# A minibinder against an actinomycete oxidase-domain protein

An arginine on a target loop, followed directly by another arginine and a lysine, marked this site with a patch of positive charge. The target was a pyridoxamine 5'-phosphate oxidase N-terminal domain-containing protein from Actinomycetes, and the design was a 71-residue minibinder. All structures and binding outcomes described here came from computation, not experiment.

Target sequence: MEDNTWTPPISPGKKALPEEVGLWLEARACPTVATVEPDGRPQLSVVWAHCTAQDVLFATVRGRRKYDNIVRNPHVTVLISPPDDQDHYVEIRGTAQIEGDGRELIDLLHERHRGTRPYPWDGPDDERVVVRVVPDRILVFHG

Starting design: QRFWEIEIINVRKPDEVETFVVPAPPIDDPEERITEAALAVQAAFRARRARGDPLPADPDDFDIRVRLIGQ

Co-folded model of the target and the binder:
């Protein structure tokens, strides 16, 4: 561990994302998220996503397969590449946290990807949630 | 030779399954297997886009199954 007086004590969620991740998400890249099935096999999803300087955020519905997998095993992998360049990608291995009401996030994402809001497809009983992916390991690959 | 078989299933239209088969390198490491599966999914969606197929209205509606198949 490198001693750094500016860096706070160990906090796994404090790694900064590579700046290109935010640029790619603003350019409407759709990440692939892998969650862990009960038998250990990966279950994959493509999502709309947003990010902070440190974390990746997406919205799903309580009870979807990825939601149930995350509740059981929060380890996830996120792979992000630019929409038109498959030789360059960022892989994030992280821990997913279920947070709060995801309606504002899915509306933002729908507006980014489709040009309108609100997101029109949730039913009255759908509970939209935020999934925050806190990176444990970040890998950048150049093809 | 091993391949990834990728099935893309719209949970709202479960009879409409798209299947892609892409080459896979030999992979013994479970973490690298997940990475390779994710890359294969990205390649499949890129192929859909290249054909002019639009992305779905809500990608959260897709359940994607991958399995390693061999010959």
């Amino acid at each position: 561990m490198e001693d750094n007086t500016w860096t706070p004590p160990i906090s796994p969620g404090k790694k900064a994302l590579p700046e290109e991740v935010g640029l790619w998400l603003e350019a409407r890249a759709c990440p692939t998220v892998a969650t862990v099935e009960p038998d250990g096999r990966p279950q994959l999803s493509v999502v709309w996503a947003h990010c902070t300087a440190q974390d990746v955020l997406f919205a799903t519905v309580r009870g979807r397969r990825k939601y149930d997998n995350i509740v059981r095993n929060p380890h996830v992998t996120v792979l992000i590449s630019p929409p038109d360049d498959q030789d360059h990608y960022v892989e994030i291995r992280g821990t997913a946290q279920i947070e709060g009401d995801g309606r504002e996030l899915i509306d933002l994402l729908h507006e980014r990807h489709r040009g309108t809001r609100p997101y029109p497809w949730d039913g009255p009983d759908d509970e939209r949630v935020v999934v925050r992916v806190v990176p444990d390991r970040i890998l950048v690959f150049h093809g | 030779q091993r391949f990834w078989e990728i099935e893309i299933i719209n949970v709202r239209k479960p009879d409409e399954v798209e299947t892609f088969v892409v080459p896979a390198p030999p992979i013994d490491d479970p973490e690298e297997r997940i990475t390779e599966a994710a890359l294969a999914v990205q390649a499949a969606f890129r192929a859909r886009r290249a054909r002019g197929d639009p992305l779905p209205a809500d990608p959260d509606d897709f359940d994607i199954r991958v399995r390693l198949i061999g010959q």

At the start, the binder's helix 1 lay across target strands bearing Thr32, Leu44, Leu79 and Tyr89. The binder's strand 3 made backbone hydrogen bonds with target Leu44, and the acidic loop before it faced the target's Arg64, Lys66 and Arg128. Each round altered the best design so far, called the reference, and was compared with it.

## Strand 3 and the preceding loop

Round 1 tried Arg67→Gln, which was computed to be neutral. The binder's arginine had only grazed target Arg41, and the glutamine found no lasting partner. Removing a positive charge from this peripheral spot made no evident difference, and the starting design remained the reference.

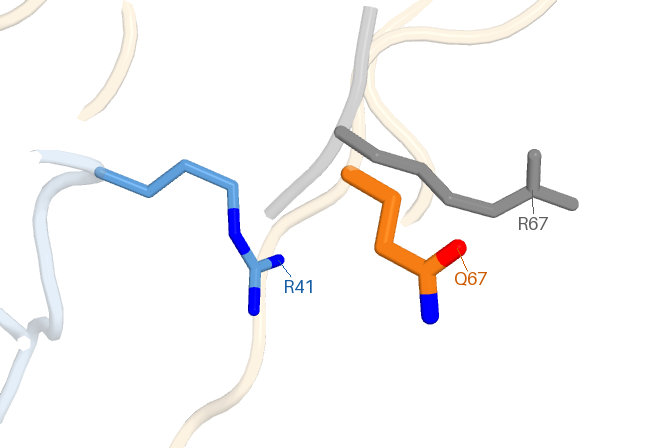
Arg67→Gln near target Arg41, with the old side chain in gray, the new one in orange and target residues in blue. In every panel, a dashed line is a polar contact in that particular model; some don't hold up in repeat predictions, and the text doesn't count them.

In round 2, Leu55→Val performed on a par with the reference in silico and was not kept. The leucine had no persistent contact with the target, while the shorter valine just brushed target Trp48 and Arg114. Neither side chain seemed to contribute much.

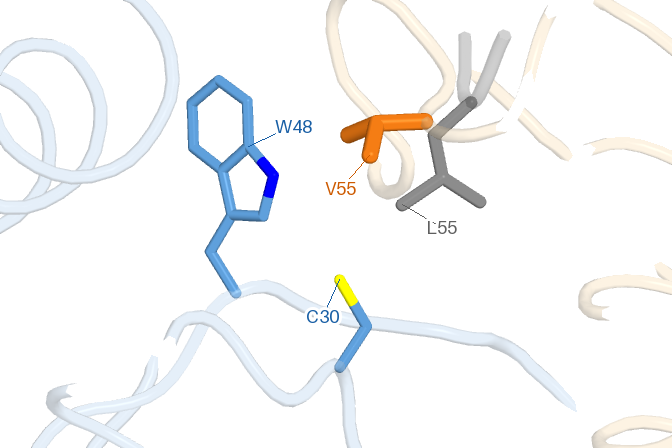
Leu55→Val, shown with target Cys30 and Trp48.

Pro59→Tyr, in round 3, also left the computed outcome about level and was set aside. The proline had rested against the target's Val46, Val47 and Trp48. Tyrosine kept Val46 and reached Cys30 instead of the others, apparently trading one nonpolar contact surface for a comparable one.

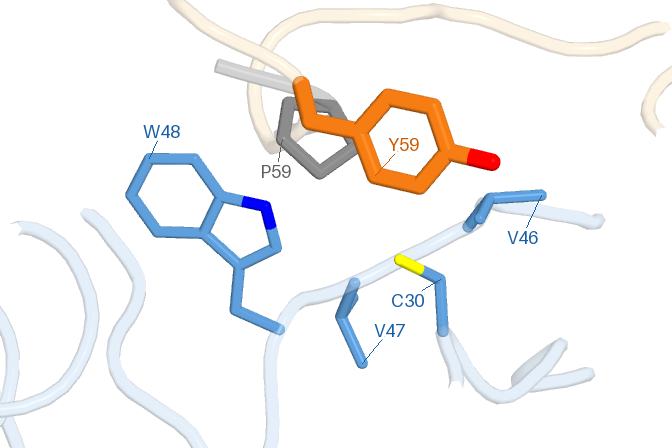
Pro59→Tyr among target Cys30, Val46, Val47 and Trp48.

## Helix 1 and the basic patch

Round 4 introduced Ala43→Arg, which outperformed the reference in silico and replaced it. The alanine had made no regular contact, and the arginine only skimmed target Gln86. Elsewhere, binder Val11 settled against target Arg64, while binder Arg12 came near the like charge of target Arg128. These small shifts did not clearly explain the gain.

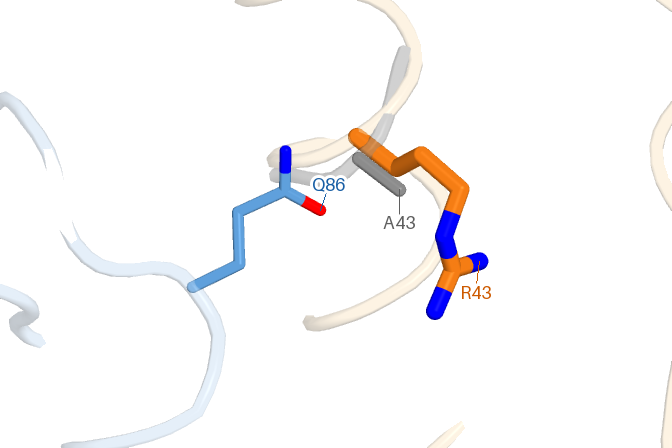
Ala43→Arg beside target Gln86.

The substitution in round 5, Phe45→Ile, was computed to be unfavorable and was dropped. The phenylalanine ring had lain against target Val46, which isoleucine hardly reached. Both residues are hydrophobic, so the position probably needed the length or flat face of the ring as well.

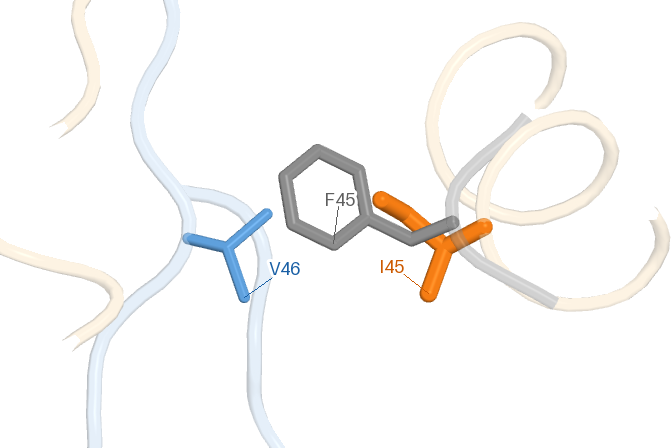
Phe45→Ile next to target Val46.

With Asp60→Leu, round 6 underperformed in silico, and the aspartate stayed. It had formed salt bridges with the target's Arg64, Lys66 and Arg128 and a hydrogen bond with target Thr60. Leucine preserved the backbone hydrogen bond to Arg64 and leaned on target Val47 and Ile106, but binder Pro59 lost its own contact with Val47. The new nonpolar packing seemed a poor exchange for a carboxylate among positive charges.

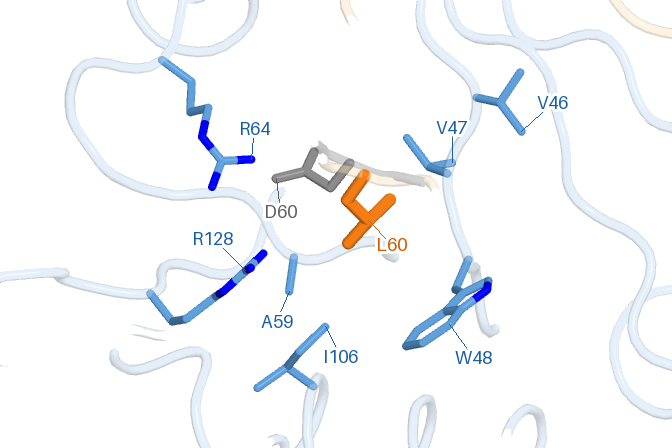
Asp60→Leu, with target Val47, Arg64, Ile106 and Arg128 among the surrounding residues.

Round 7 tested Arg46→Leu, computed to be neither favorable nor unfavorable. The binder's arginine had hydrogen-bonded to the backbone of target Pro82 and Pro83 while lying against Gln86. Leucine retained only the Gln86 contact, suggesting that those hydrogen bonds added little on balance. The reference kept its arginine.

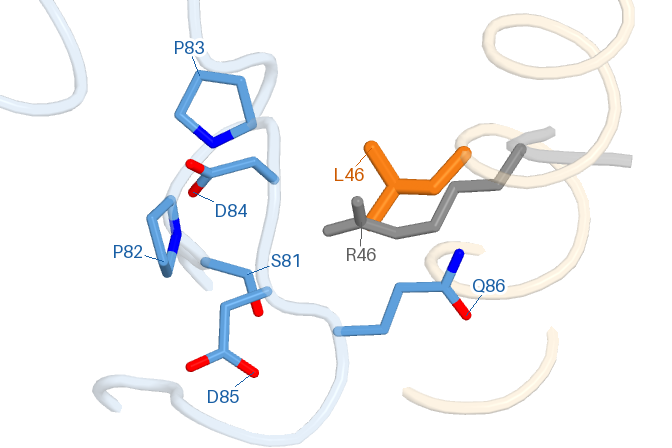
Arg46→Leu against the target loop from Ser81 to Gln86.

## The loops facing Arg64 and Trp121

Arg12→Lys/Ala37→Gly/Ala57→Asp, combined in round 8, underperformed in silico and went no further. Binder Arg12 had lain against target Trp121, hydrogen-bonded to its backbone and formed a salt bridge with target Asp122, whereas lysine merely grazed Trp121. Glycine, like the alanine before it, scarcely met target Leu44, and it tends to weaken a helix. Binder Asp57 kept alanine's contact with Trp121 and added a salt bridge and a backbone hydrogen bond to target Arg114. The decline could not be assigned to any one substitution.

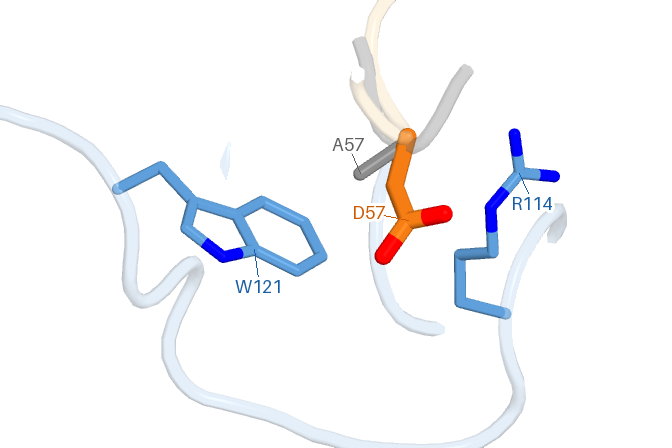
Ala57→Asp with target Arg114 and Trp121.

Round 9 made Arg12→Ile alone. It was computed to be unfavorable and was discarded. Isoleucine had no sustained contact with the target, so the interactions with Trp121 and Asp122 disappeared. The arginine had sat close to the like charges of target Arg64 and Arg128, but relieving that repulsion apparently did not make up for the loss.

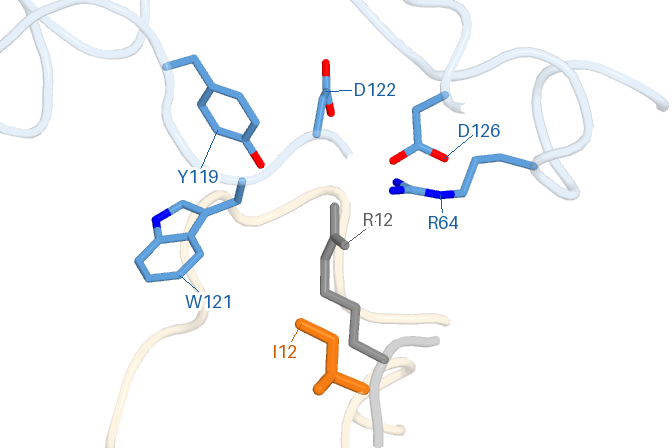
Arg12→Ile near target Arg64, Trp121 and Asp122.

In round 10, Asp61→Glu/Phe62→Trp/Asp63→Thr underperformed the reference in silico and was not adopted. Glutamate lost the salt bridge that binder Asp61 had made with target Arg64. Tryptophan gave up phenylalanine's faint contact with target Leu44 and Ser45. Threonine kept neither the hydrogen bond from binder Asp63 to target Gln43 nor its salt bridge with target Arg65. The lost polar contacts or the bulkier ring might have been responsible, but this round could not separate them.

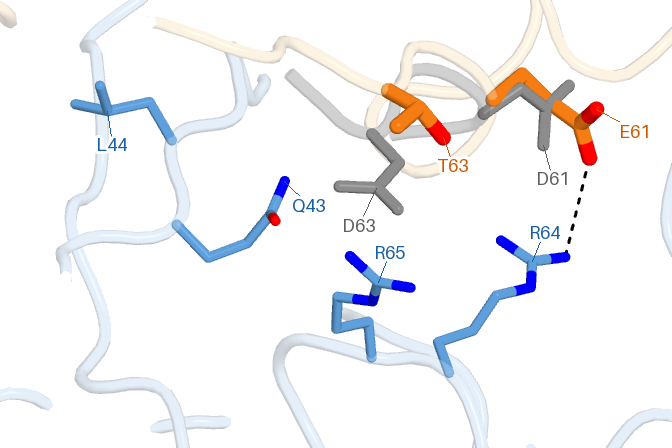
Asp63→Thr and Asp61→Glu, shown with target Gln43, Leu44, Arg64 and Arg65.

Round 11 brought together Val41→Ser/Pro59→Gln/Asp60→Leu, which was computed to be strongly unfavorable and was rejected. Binder Val41 had nestled against target Thr32 and Leu44, but serine barely reached Leu44. Glutamine replaced the proline's packing with glancing contacts to target Trp48, Arg114 and Trp121. Leu60 lay against target Trp48 and Ile106 with none of the aspartate's salt bridges or hydrogen bonds. Since Asp60→Leu alone had cost less, the other substitutions probably deepened the loss, singly or together.

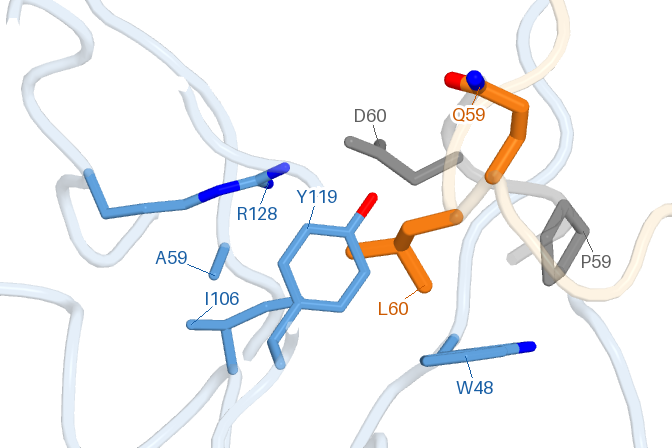
Asp60→Leu and Pro59→Gln near target Trp48, Ile106, Tyr119 and Arg128, with the old binder overlaid on the new pose.

Arg12→Met followed in round 12 and underperformed in silico, leaving arginine in place. Although long and flexible, methionine held no contact with the target. Together with the isoleucine result, this suggested that the position relied on arginine's charged, hydrogen-bonding tip to engage target Trp121 and Asp122.

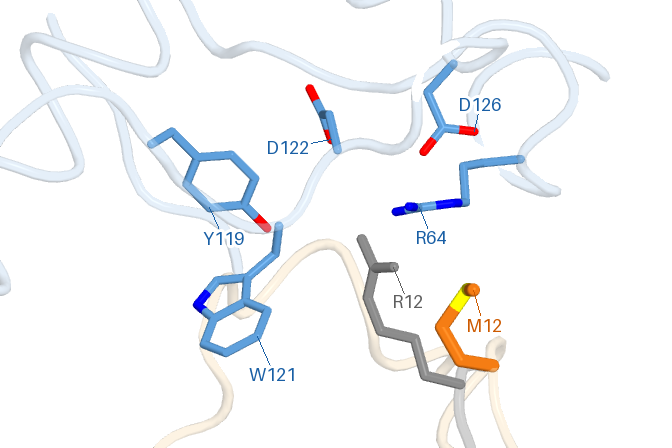
Arg12→Met, shown with target Arg64, Trp121 and Asp122.

## The target's strands and neighboring loops

Round 13 tried Ala38→Leu, which was computed to be favorable and became the reference. Alanine had touched target Thr32 and Leu79. Leucine kept both, extended to Val33, Ala34, Leu44 and Thr77, and made a backbone hydrogen bond to Thr32. Binder Gln42 lost its hydrogen bonds to target Cys30 and Thr32, yet the design still gained, most likely because leucine filled a largely nonpolar space that alanine had left open.

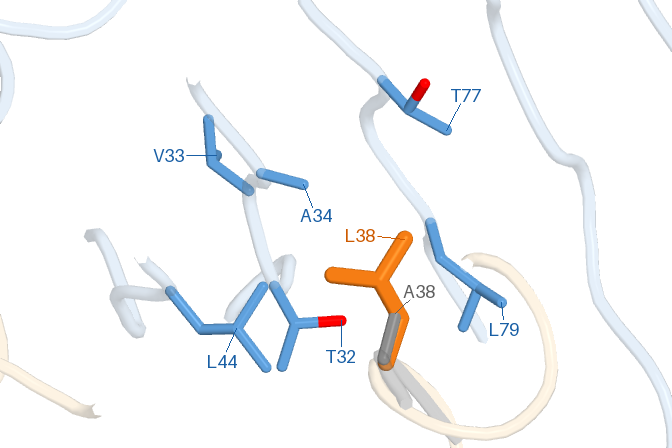
Ala38→Leu among target Thr32, Val33, Ala34, Leu44, Thr77 and Leu79.

Arg65→Tyr on the binder, in round 14, outperformed the reference in silico and was carried forward. The arginine had no stable partner, whereas tyrosine lay against target Gln43. Binder Ile64 gained a backbone hydrogen bond to Gln43, while binder Asp63 lost its bonds to Gln43 and target Arg65. Ring packing, tyrosine's suitability for strands and less positive charge near the basic patch were all plausible contributors.

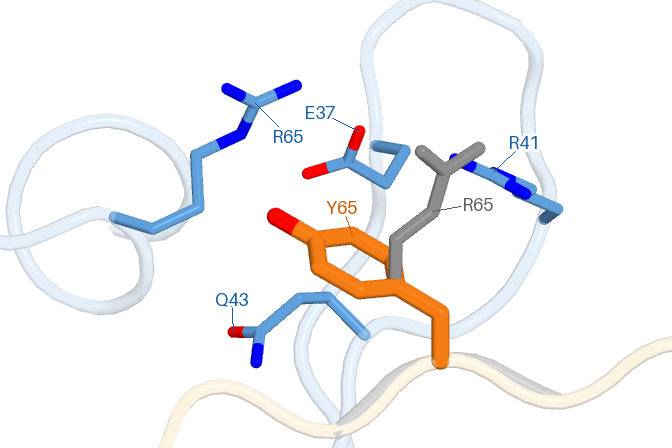
Binder Arg65→Tyr with target Glu37, Arg41, Gln43 and Arg65.

For round 15, Asp58→Asn was computed to be neutral and was not retained. The similarly shaped asparagine still sat against target Trp48 and Tyr119, though without aspartate's hydrogen bond to Tyr119. Neither that bond nor the negative charge appeared essential.

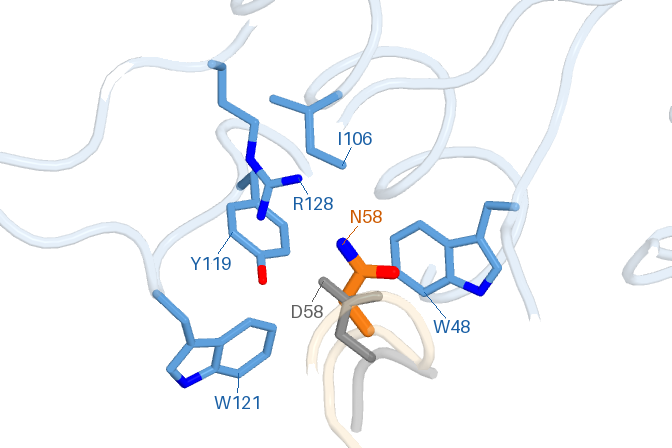
Asp58→Asn near target Trp48, Tyr119, Trp121 and Arg128.

Round 16 made Gln42→Leu, which roughly matched the reference in silico and did not replace it. The glutamine had by then been hydrogen-bonding to target Ser81. Leucine made only light contact with that residue and with target Cys30, Thr32, Leu79 and Gln86. Unlike position 38 a turn away, this position offered leucine no close fit.

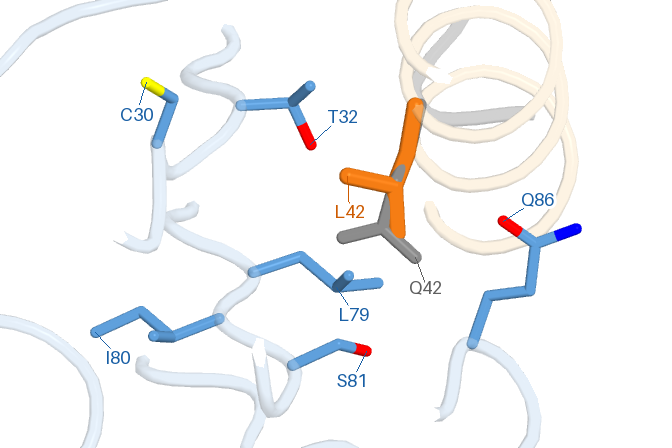
Gln42→Leu among target Cys30, Thr32, Leu79, Ser81 and Gln86.

## The rim at Arg114, Tyr119 and Arg93

Pro56→Ala/Ala57→Glu/Asp61→Gln, in round 17, was computed to be favorable and gave a new reference. Binder position 56 stayed clear of the target. Ala57 had touched target Trp121 and made a backbone hydrogen bond to target Arg114; glutamate instead lay against Arg114, without a salt bridge. Gln61 exchanged aspartate's salt bridge to target Arg64 for a hydrogen bond to target Tyr119. Binder Gln42 also returned from target Ser81 to its earlier partners, Cys30 and Thr32. No single substitution could be credited, though the salt bridge from position 61 was evidently dispensable here.

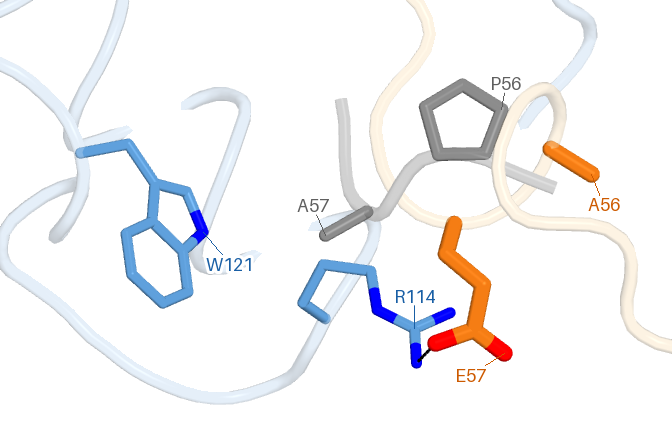
Ala57→Glu and Pro56→Ala near target Arg114 and Trp121.

In round 18, Glu31→Gln made no clear difference in silico, so the glutamate stayed. Glutamine gave up the salt bridge with target Arg93 but still lay against that residue and added a hydrogen bond to target Thr77. One polar interaction may have compensated for the other.

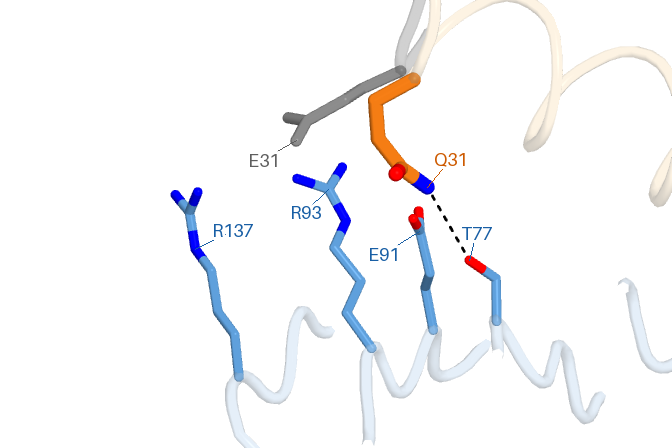
Glu31→Gln with target Thr77, Glu91, Arg93 and Arg137.

Round 19 repeated Asp58→Asn in the altered loop, where it was again computed to be neutral and was left out. This time asparagine preserved both the hydrogen bond and the packing with target Tyr119, and it also touched target Trp121. The position seemed indifferent to the choice of acid or amide.

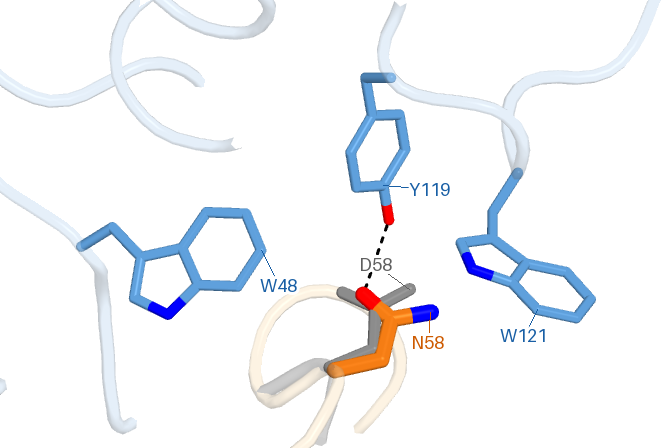
Asp58→Asn beside target Trp48, Tyr119 and Trp121.

## The interface as a whole

The best design was the one from round 17, carrying Ala38→Leu/Ala43→Arg/Pro56→Ala/Ala57→Glu/Asp61→Gln/Arg65→Tyr. It outperformed the starting design by a wide margin in silico, and its interface was predicted with confidence.

Final design: QRFWEIEIINVRKPDEVETFVVPAPPIDDPEERITEALLAVQRAFRARRARGDPLAEDPDQFDIYVRLIGQ

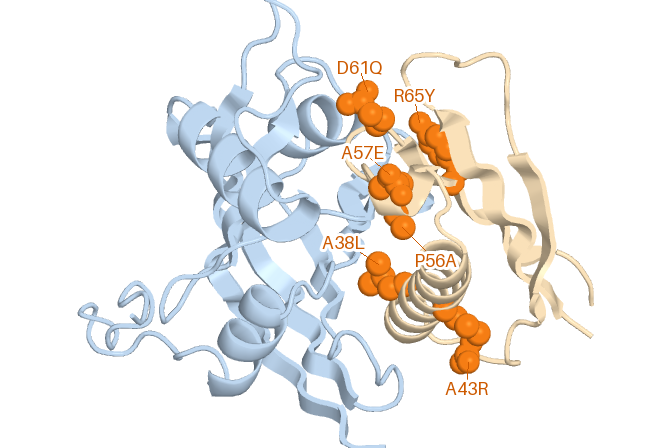
The whole final complex, with the target in pale blue, the binder in pale orange and side chains that differ from the start as orange spheres.

The predictions favored nonpolar side chains of sufficient size along helix 1: leucine at binder position 38 over target Thr32, Ala34 and Leu79, and phenylalanine at 45 against target Val46. Binder Val41 and Leu39 extended that surface, though neither was varied alone. On strand 3, tyrosine was preferred to arginine at 65, against target Gln43 and next to the backbone pairing between binder Ile64 and target Leu44.

Charge was favored at specific places: aspartate at binder position 60, facing target Arg64 and Arg128, and arginine at 12, reaching the target's Trp121 loop. Arginine at 43 helped for unclear reasons, and Ala56, Glu57 and Gln61 were supported only as a set. Binder positions 31, 42, 46, 55, 58, 59 and 67 each tolerated the single substitution tried there.

The changes to avoid, according to the predictions, were hydrophobic replacements at 12 or 60, a smaller branched residue at 45 and, above all, losing Asp60 together with the packing of Val41 and Pro59.